# Side-chain substitutions in a minibinder for a Clostridium Nudix hydrolase domain-containing protein

The target is a Nudix hydrolase domain-containing protein from Clostridium.

Target sequence: MSNIKFCSIIIKDDFNNILISKRKGKKADEHLWYIFERKIKGRETPEKCANRAIKEDLKTIVFDLNQLCDLNVNEEETLRVFTGSLKEKITCGSNITTYKWISKDDLNDYTFANGELEKINAFFDTI

Starting binder sequence: NIPKPTKKAFTPENQIAYREYLLDVFQNDLAADEAAGDAEDARNDRSMVEMIQDSIARLRAMLQ

The predicted pose of the binder on its target:
Amino acid sequence: MSNIKFCSIIIKDDFNNILISKRKGKKADEHLWYIFERKIKGRETPEKCANRAIKEDLKTIVFDLNQLCDLNVNEEETLRVFTGSLKEKITCGSNITTYKWISKDDLNDYTFANGELEKINAFFDTI
Amino acid sequence: NIPKPTKKAFTPENQIAYREYLLDVFQNDLAADEAAGDAEDARNDRSMVEMIQDSIARLRAMLQ
């Protein structure tokens, strides 16, 4: 059994565009783009963690959560990657400075933080 | 050429049913958090419950 400690959520629309975001942080990292991620805390399930992540970062409910894949962070810890969708208005949470919908064809226009492109490629490789 | 529809409309009943499923999950977890005295978890679960309840109320109001 995997020891799932993190979740990431690829938010997509019906055209398989995905939502990427910038996080508040150091000035050197201002140009990096991310998908949404949280460390699982307490006894929450990965699915509850994903709901909390989207509530905190986008102040909305995520819908149609599906497990996409699991990625090893190290020998003992696993990150679960979900896909999900939005059906209501979003608002940047306190740790998000901006967001942007992009297509697969746009990927080369953006610089992603370490590890993020692997998650995104896992999504586009399945469709 | 007429493009294919790009988005499925969920029926109102399905949209409410999914939200009620999520509400049940978080309400049960909130009760467990409170019984265990896990204040941070309870706060997170309560916040989620309230957001889902607001979403249900807005959706039902739109369907009148």
């Amino acid at each position: 059994m995997s020891n799932i400690k993190f979740c990431s959520i690829i938010i997509k629309d019906d055209f398989n565009n995905i939502l990427i975001s910038k996080r508040k942080g150091k000035k050197a990292d201002e140009h990096l783009w991310y998908i949404f991620e949280r460390k699982i805390k307490g006894r929450e399930t990965p699915e509850k963690c994903a709901n909390r992540a989207i509530k905190e970062d986008l102040k909305t409910i995520v819908f149609d959560l599906n497990q996409l894949c699991d990625l090893n962070v190290n020998e003992e810890e696993t990150l679960r990657v979900f896909t999900g969708s939005l059906k209501e208005k979003i608002t940047c949470g306190s740790n998000i400075t901006t967001y942007k919908w992009i297509s697969k064809d746009d990927l080369n226009d953006y610089t992603f933080a370490n590890g993020e492109l692997e998650k995104i490629n896992a999504f586009f490789d399945t469709i | 050429n007429i493009p294919k529809p790009t988005k499925k409309a969920f029926t109102p009943e399905n949209q409410i049913a999914y939200r009620e499923y999520l509400l049940d999950v978080f309400q049960n977890d909130l009760a467990a958090d409170e019984a265990a005295g896990d204040a941070e978890d309870a706060r997170n679960d309560r916040s989620m419950v309230e957001m889902i309840q607001d979403s249900i109320a807005r959706l039902r109001a739109m369907l009148q």

Every structure and binding outcome here is predicted from a modeled interface, not measured.

## The two helices and their target partners

The first candidate carries N44F, and computed binding goes up. In helix 2 of the binder, Asn44 only grazes the target's Lys41 and Arg52, whereas Phe44 packs against Arg52 and Lys55. Arginine and lysine carry their charges on long hydrocarbon stems, which probably offer the ring a useful surface. N44F enters the parent sequence, the best design so far, on which each new candidate is built.

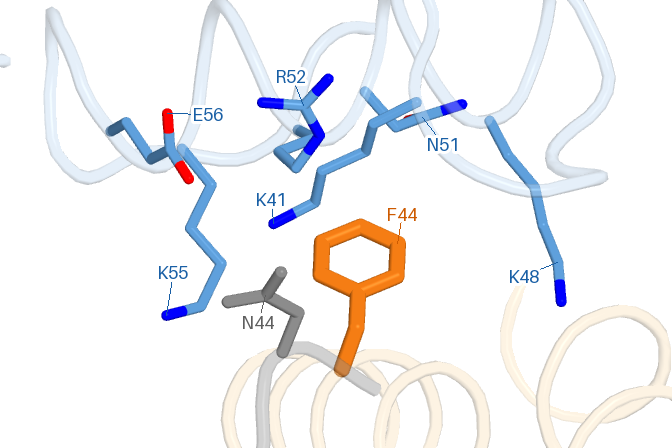
N44F near target Lys41, Arg52 and Lys55, with the old side chain gray, the new one orange and target residues blue. In every panel, a dashed line is a polar contact in that particular model; the text follows the consensus of the predictions, so the two can differ.

M51I, also in helix 2, leaves predicted binding about the same. Ile51 rests against the target's Lys55, Thr60 and Ile61, just as Met51 does. A branched hydrophobic side chain apparently serves as well here as a flexible one, and the parent sequence keeps methionine.

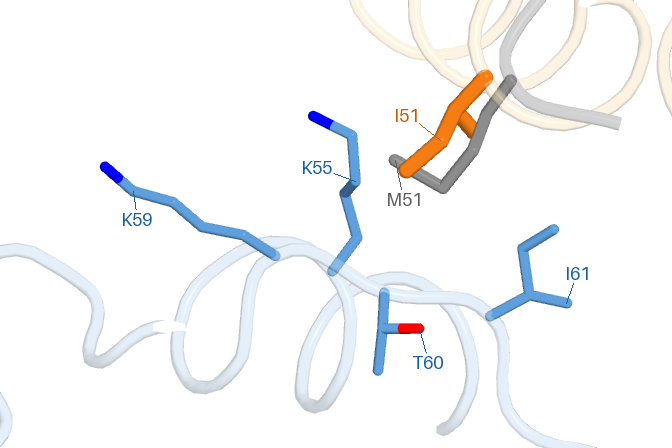
M51I beside target Lys55, Lys59, Thr60 and Ile61.

The helix 1 pair Y18K/L22I comes out level with the parent sequence in the prediction. Tyr18 lies against target Phe63 and hydrogen-bonds to the backbone of Asp64; Lys18 loses that bond but touches both Phe63 and Lys87. Leu22 skims target Ile61, while Ile22 settles against Phe63. Gains and losses may cancel, and neither substitution is kept.

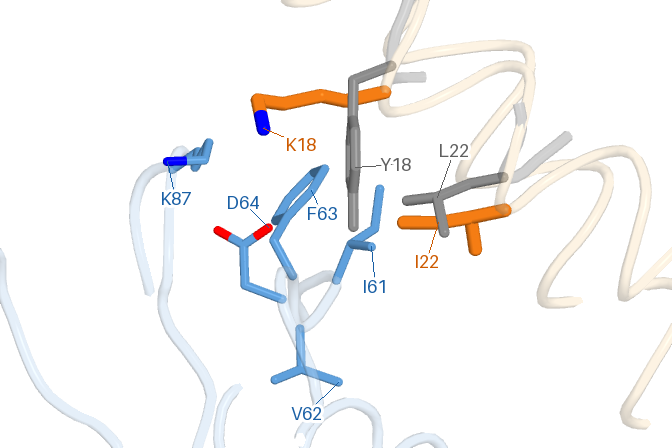
Y18K/L22I with target Ile61, Phe63, Asp64 and Lys87.

## Helix 2 opposite target Glu88 and Lys55

With S55E, predicted binding is far weaker. The binder's Ser55 hydrogen-bonds to target Glu88, and the glutamate candidate has no reliable bound arrangement. The substitution removes a small hydrogen-bond donor and would bring two carboxylates together, so crowding and repulsion are both plausible causes.

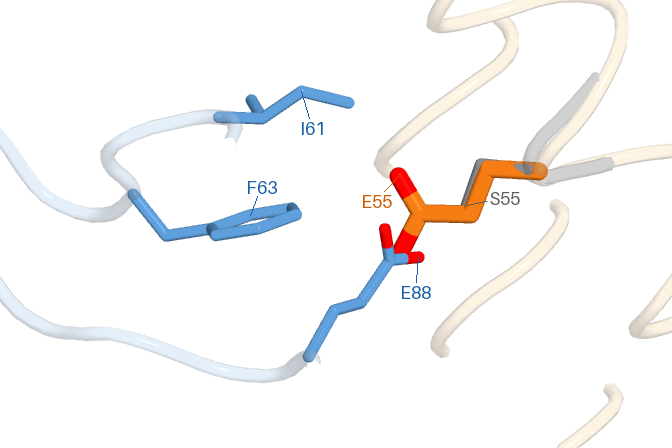
S55E laid onto the earlier design's pose, near target Ile61, Phe63 and Glu88.

S55R puts the opposite charge at that position and gives a far poorer predicted binder. Arginine could in principle pair with target Glu88, yet this candidate cannot be placed with confidence either. Since both charges fail, the likelier requirement is serine's small size or its hydrogen-bond geometry. Ser55 stays.

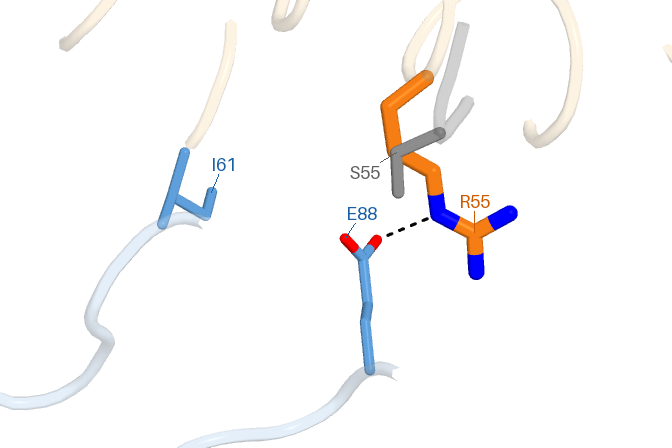
S55R beside target Ile61 and Glu88.

The candidate K8L/M48E comes out far behind in the prediction. Lys8, in a binder loop, has no persistent partner in the parent sequence, while Met48 in helix 2 lies along target Lys55. No dependable complex emerges once both are changed. Suspicion falls on position 48, although a double substitution cannot settle the matter.

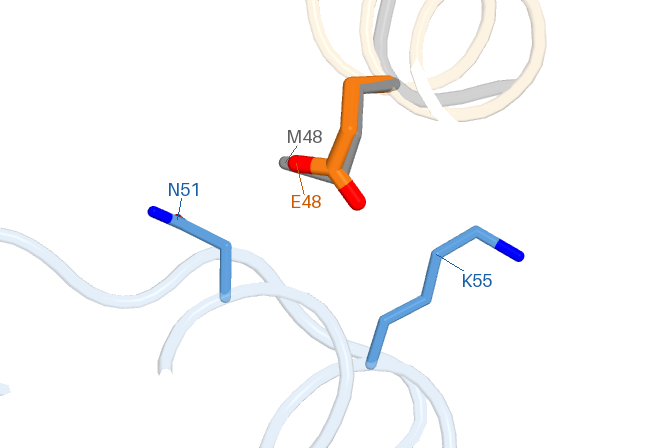
M48E from the double substitution, laid onto the earlier design's pose near target Asn51 and Lys55.

M48E alone also sends computed binding sharply down. The binder's placement is again uncertain, so this substitution is enough to produce a large loss without K8L. Glutamate might seem a natural partner for target Lys55, but methionine probably supplies nonpolar packing that a carboxylate cannot replace. Met48 is retained.

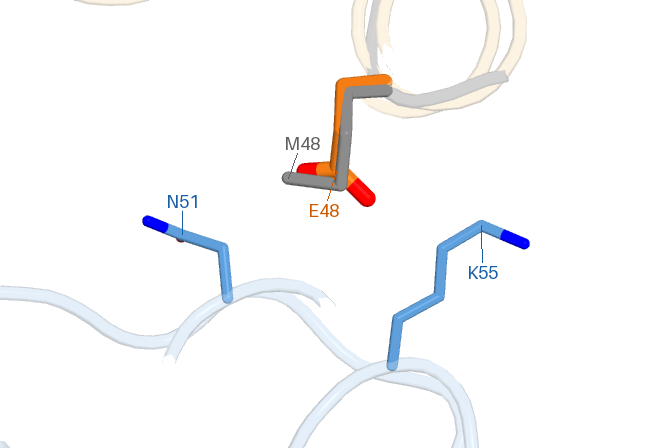
M48E alone, laid onto the earlier design's pose near target Asn51 and Lys55.

One residue earlier, S47E makes a better predicted binder. Ser47 hardly reaches target Lys55, whereas the longer Glu47 lies against it and forms a salt bridge. Glutamate thus has opposite effects at adjacent positions, probably because at 47 it adds a charge pair while leaving the Met48 packing in place. S47E joins N44F in the parent sequence.

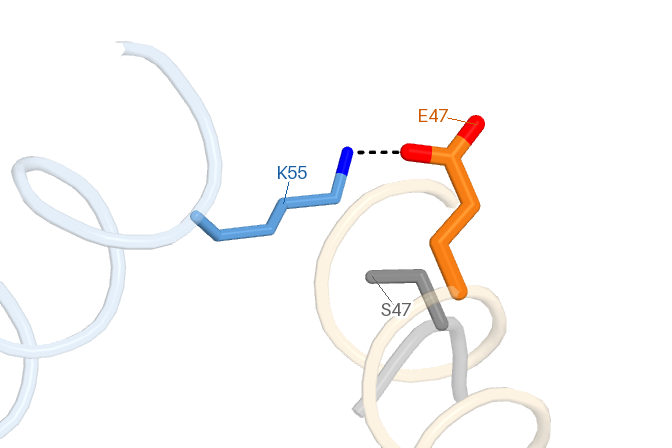
S47E beside target Lys55.

## Helix 1 and the periphery

L22F is expected to be a much weaker binder. Leu22 lightly touches the target's Ile61 and Val62, while Phe22 only brushes Asn51. Elsewhere, binder Tyr18 gains contacts with target Asp64 and Leu65, and binder Phe26 with target Lys48, but binder Asp33 loses its salt bridge to that lysine. These scattered changes suggest that the bulky ring shifts how helix 1 sits, and it is not adopted.

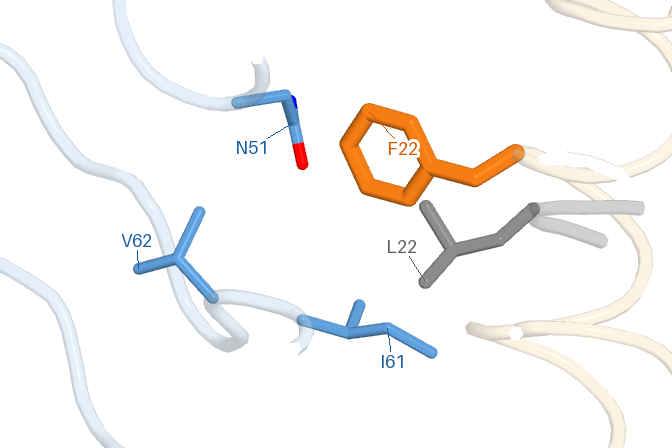
L22F with target Asn51, Ile61 and Val62.

Computed binding is essentially unchanged by N1L. Neither asparagine nor leucine makes lasting contact with the target from the binder's N-terminal loop, so the added hydrophobic surface seems to have nothing to cover. Asn1 stays.

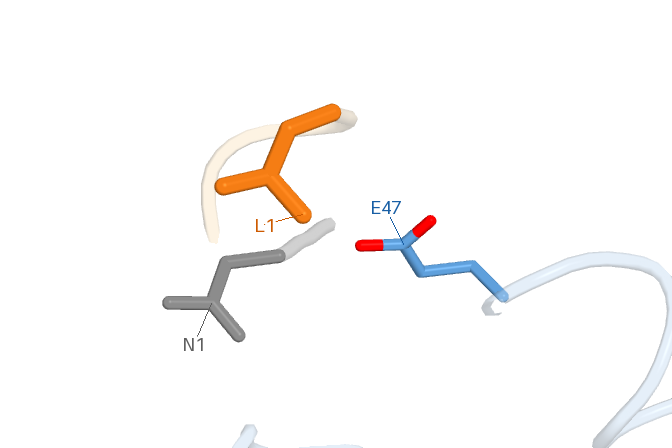
N1L and target Glu47, with the old binder laid onto the new pose.

E40D shortens an acidic side chain in helix 2, and predicted binding holds about steady. Glu40 forms a salt bridge with target Lys41, while Asp40 has no regular partner. That bridge appears to contribute little, as is common for charge pairs exposed to water. The parent sequence keeps Glu40.

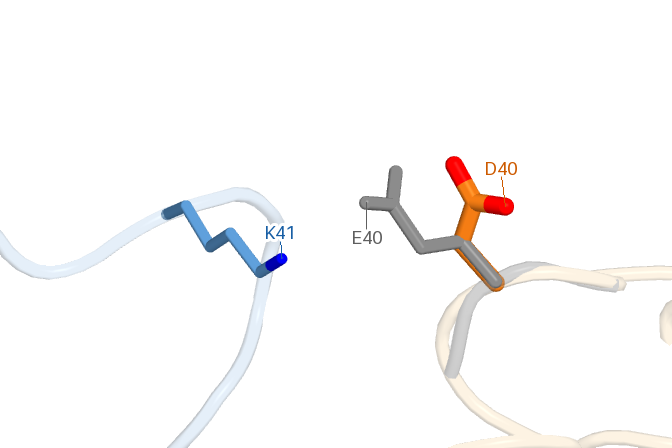
E40D beside target Lys41.

Back in helix 1, L22S weakens predicted binding. Serine gives up leucine's light contacts with target Ile61 and Val62, though these alone hardly explain the result. With phenylalanine also unfavorable and isoleucine tolerated alongside Y18K, position 22 seems to need a medium-sized aliphatic group, perhaps to support the binder's own fold. Leu22 remains.

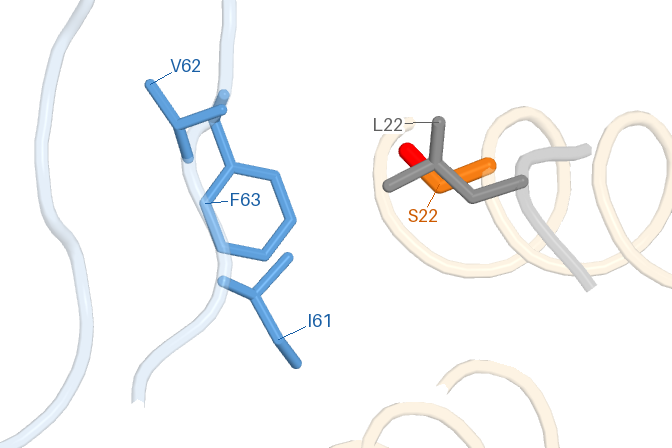
L22S near target Ile61, Val62 and Phe63.

## The contact face of helix 2

M48R falls far behind the parent sequence in the prediction. It replaces the methionine that rests on target Lys55, and no trustworthy bound structure results. Repulsion from the lysine may contribute, but glutamate fails here too, so the loss of an uncharged packing group better explains both candidates.

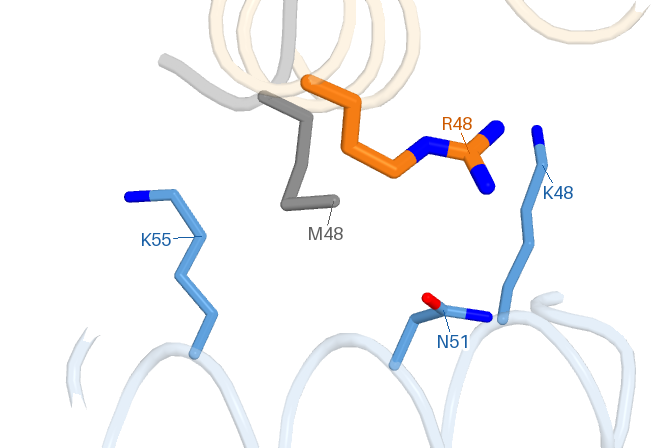
M48R with target Lys48, Asn51 and Lys55.

Computed binding drops steeply with S55K. Where serine hydrogen-bonds to target Glu88, lysine leaves the complex without a well-defined arrangement. All three long, charged replacements fare alike, which points to limited room at this position. Both Met48 and Ser55 stay in the parent sequence.

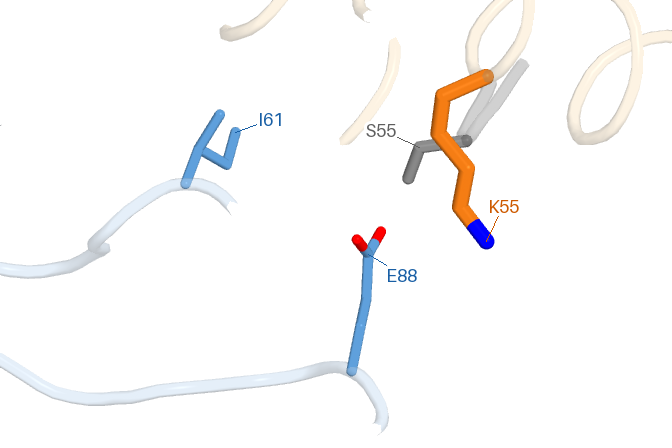
S55K beside target Ile61 and Glu88.

Combining F44E/D45Y yields a far poorer predicted binder. In the parent sequence, Phe44 sits against the target's Lys48, Arg52 and Lys55, and binder Asp45 forms a salt bridge with Lys48. The candidate replaces both side chains and cannot be positioned reliably. Either substitution or both could be responsible, and neither is carried forward.

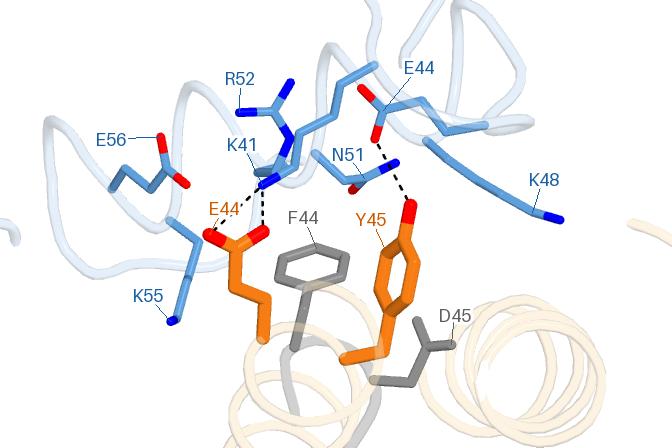
F44E/D45Y among target Lys48, Asn51, Arg52 and Lys55.

For M51D, predicted binding is weaker. Met51 spans target Lys55, Thr60 and Ile61; Asp51 still touches Ile61 and forms a salt bridge with Lys55. However, binder Glu47 loses its own packing and bridge to that lysine, and binder Ile52 leaves Ile61, although Tyr18 gains contacts with target Asp64 and Leu65. The new charge pair seems merely to displace an existing one at the cost of packing, so Met51 is kept.

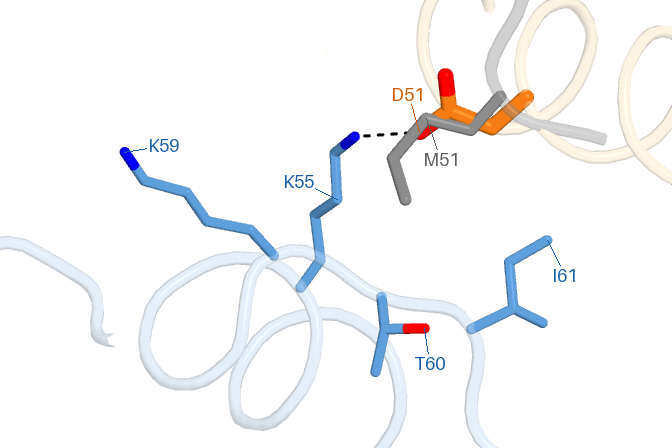
M51D beside target Lys55, Lys59, Thr60 and Ile61.

## Helix 1 and the N-terminal loop

F26H lowers computed binding. Phe26 in helix 1 presses against target Asn51, which His26 scarcely reaches. The smaller, more polar ring probably covers this surface less well, and the parent sequence retains phenylalanine.

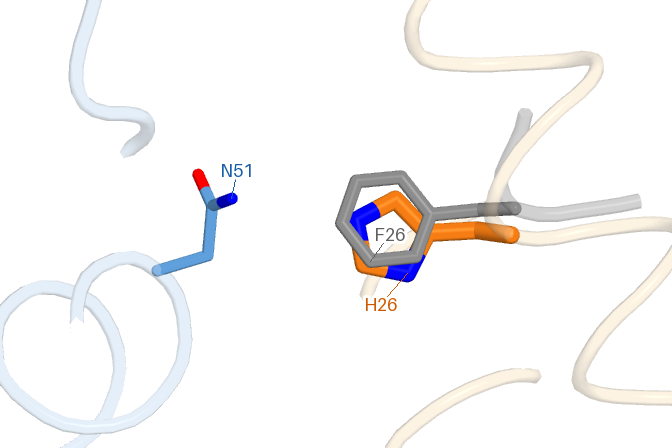
F26H beside target Asn51.

With F10D/R19L, predicted binding is far stronger. In the binder's loop, Phe10 has no consistent contact in the parent sequence, and Asp10 just grazes target Lys87. In helix 1, Arg19 lies on target Phe63 and bridges to Glu88; Leu19 gives up the bridge and packs against both Ile61 and Phe63.

The loop also engages elsewhere: Lys4 hydrogen-bonds to target Asn66, Lys8 pairs with target Asp14, and Ala9 meets target Phe63. Meanwhile, binder Asp33 loses its bridge to Lys48, and binder Glu47 its packing on Lys55. A better hydrophobic fit and a better-seated loop may outweigh these losses, but neither substitution is tested alone, so the credit belongs to the pair. Both are kept.

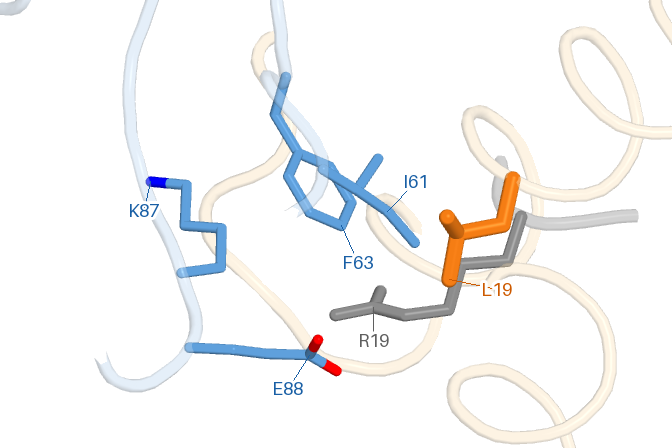
R19L with target Ile61, Phe63, Lys87 and Glu88.

## The whole interface

The best design carries F10D/R19L/N44F/S47E and is expected to be a far stronger binder than the starting design.

Final binder sequence: NIPKPTKKADTPENQIAYLEYLLDVFQNDLAADEAAGDAEDARFDREMVEMIQDSIARLRAMLQ

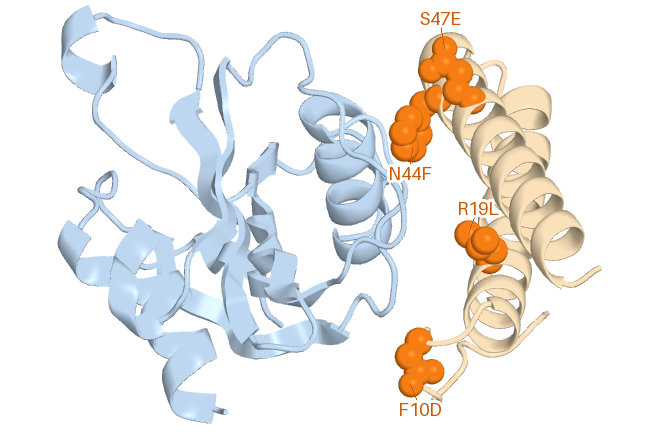
The final complex, with the target pale blue, the binder pale orange and side chains that differ from the start as orange spheres.

The predictions favor nonpolar cover over two parts of this target. At its Ile61 and Phe63 loop, the binder supplies Tyr18, Leu19, Met51 and Ile52, with isoleucine an acceptable alternative at 51. Along the target helix bearing Lys48, Asn51, Arg52 and Lys55, they favor phenylalanine at binder positions 26 and 44 and methionine at 48. Position 22 makes little direct contact but appears best suited to a medium-sized aliphatic residue.

Polar contacts complete the modeled interface. Binder Glu47 pairs with target Lys55, binder Asp29 and Asp45 with target Lys48, and binder Ser55 and Arg58 with target Glu88. With Asp10 and Leu19 present together, the binder's N-terminal loop also reaches target Asp14 and Asn66.

The predictions disfavor long, charged residues at binder position 55, either charge at 48, aspartate at 51, histidine at 26, phenylalanine or serine at 22, and the F44E/D45Y pair. Around the target's Lys55, they favor a complementary charge placed beside the hydrophobic contacts, with those contacts left intact.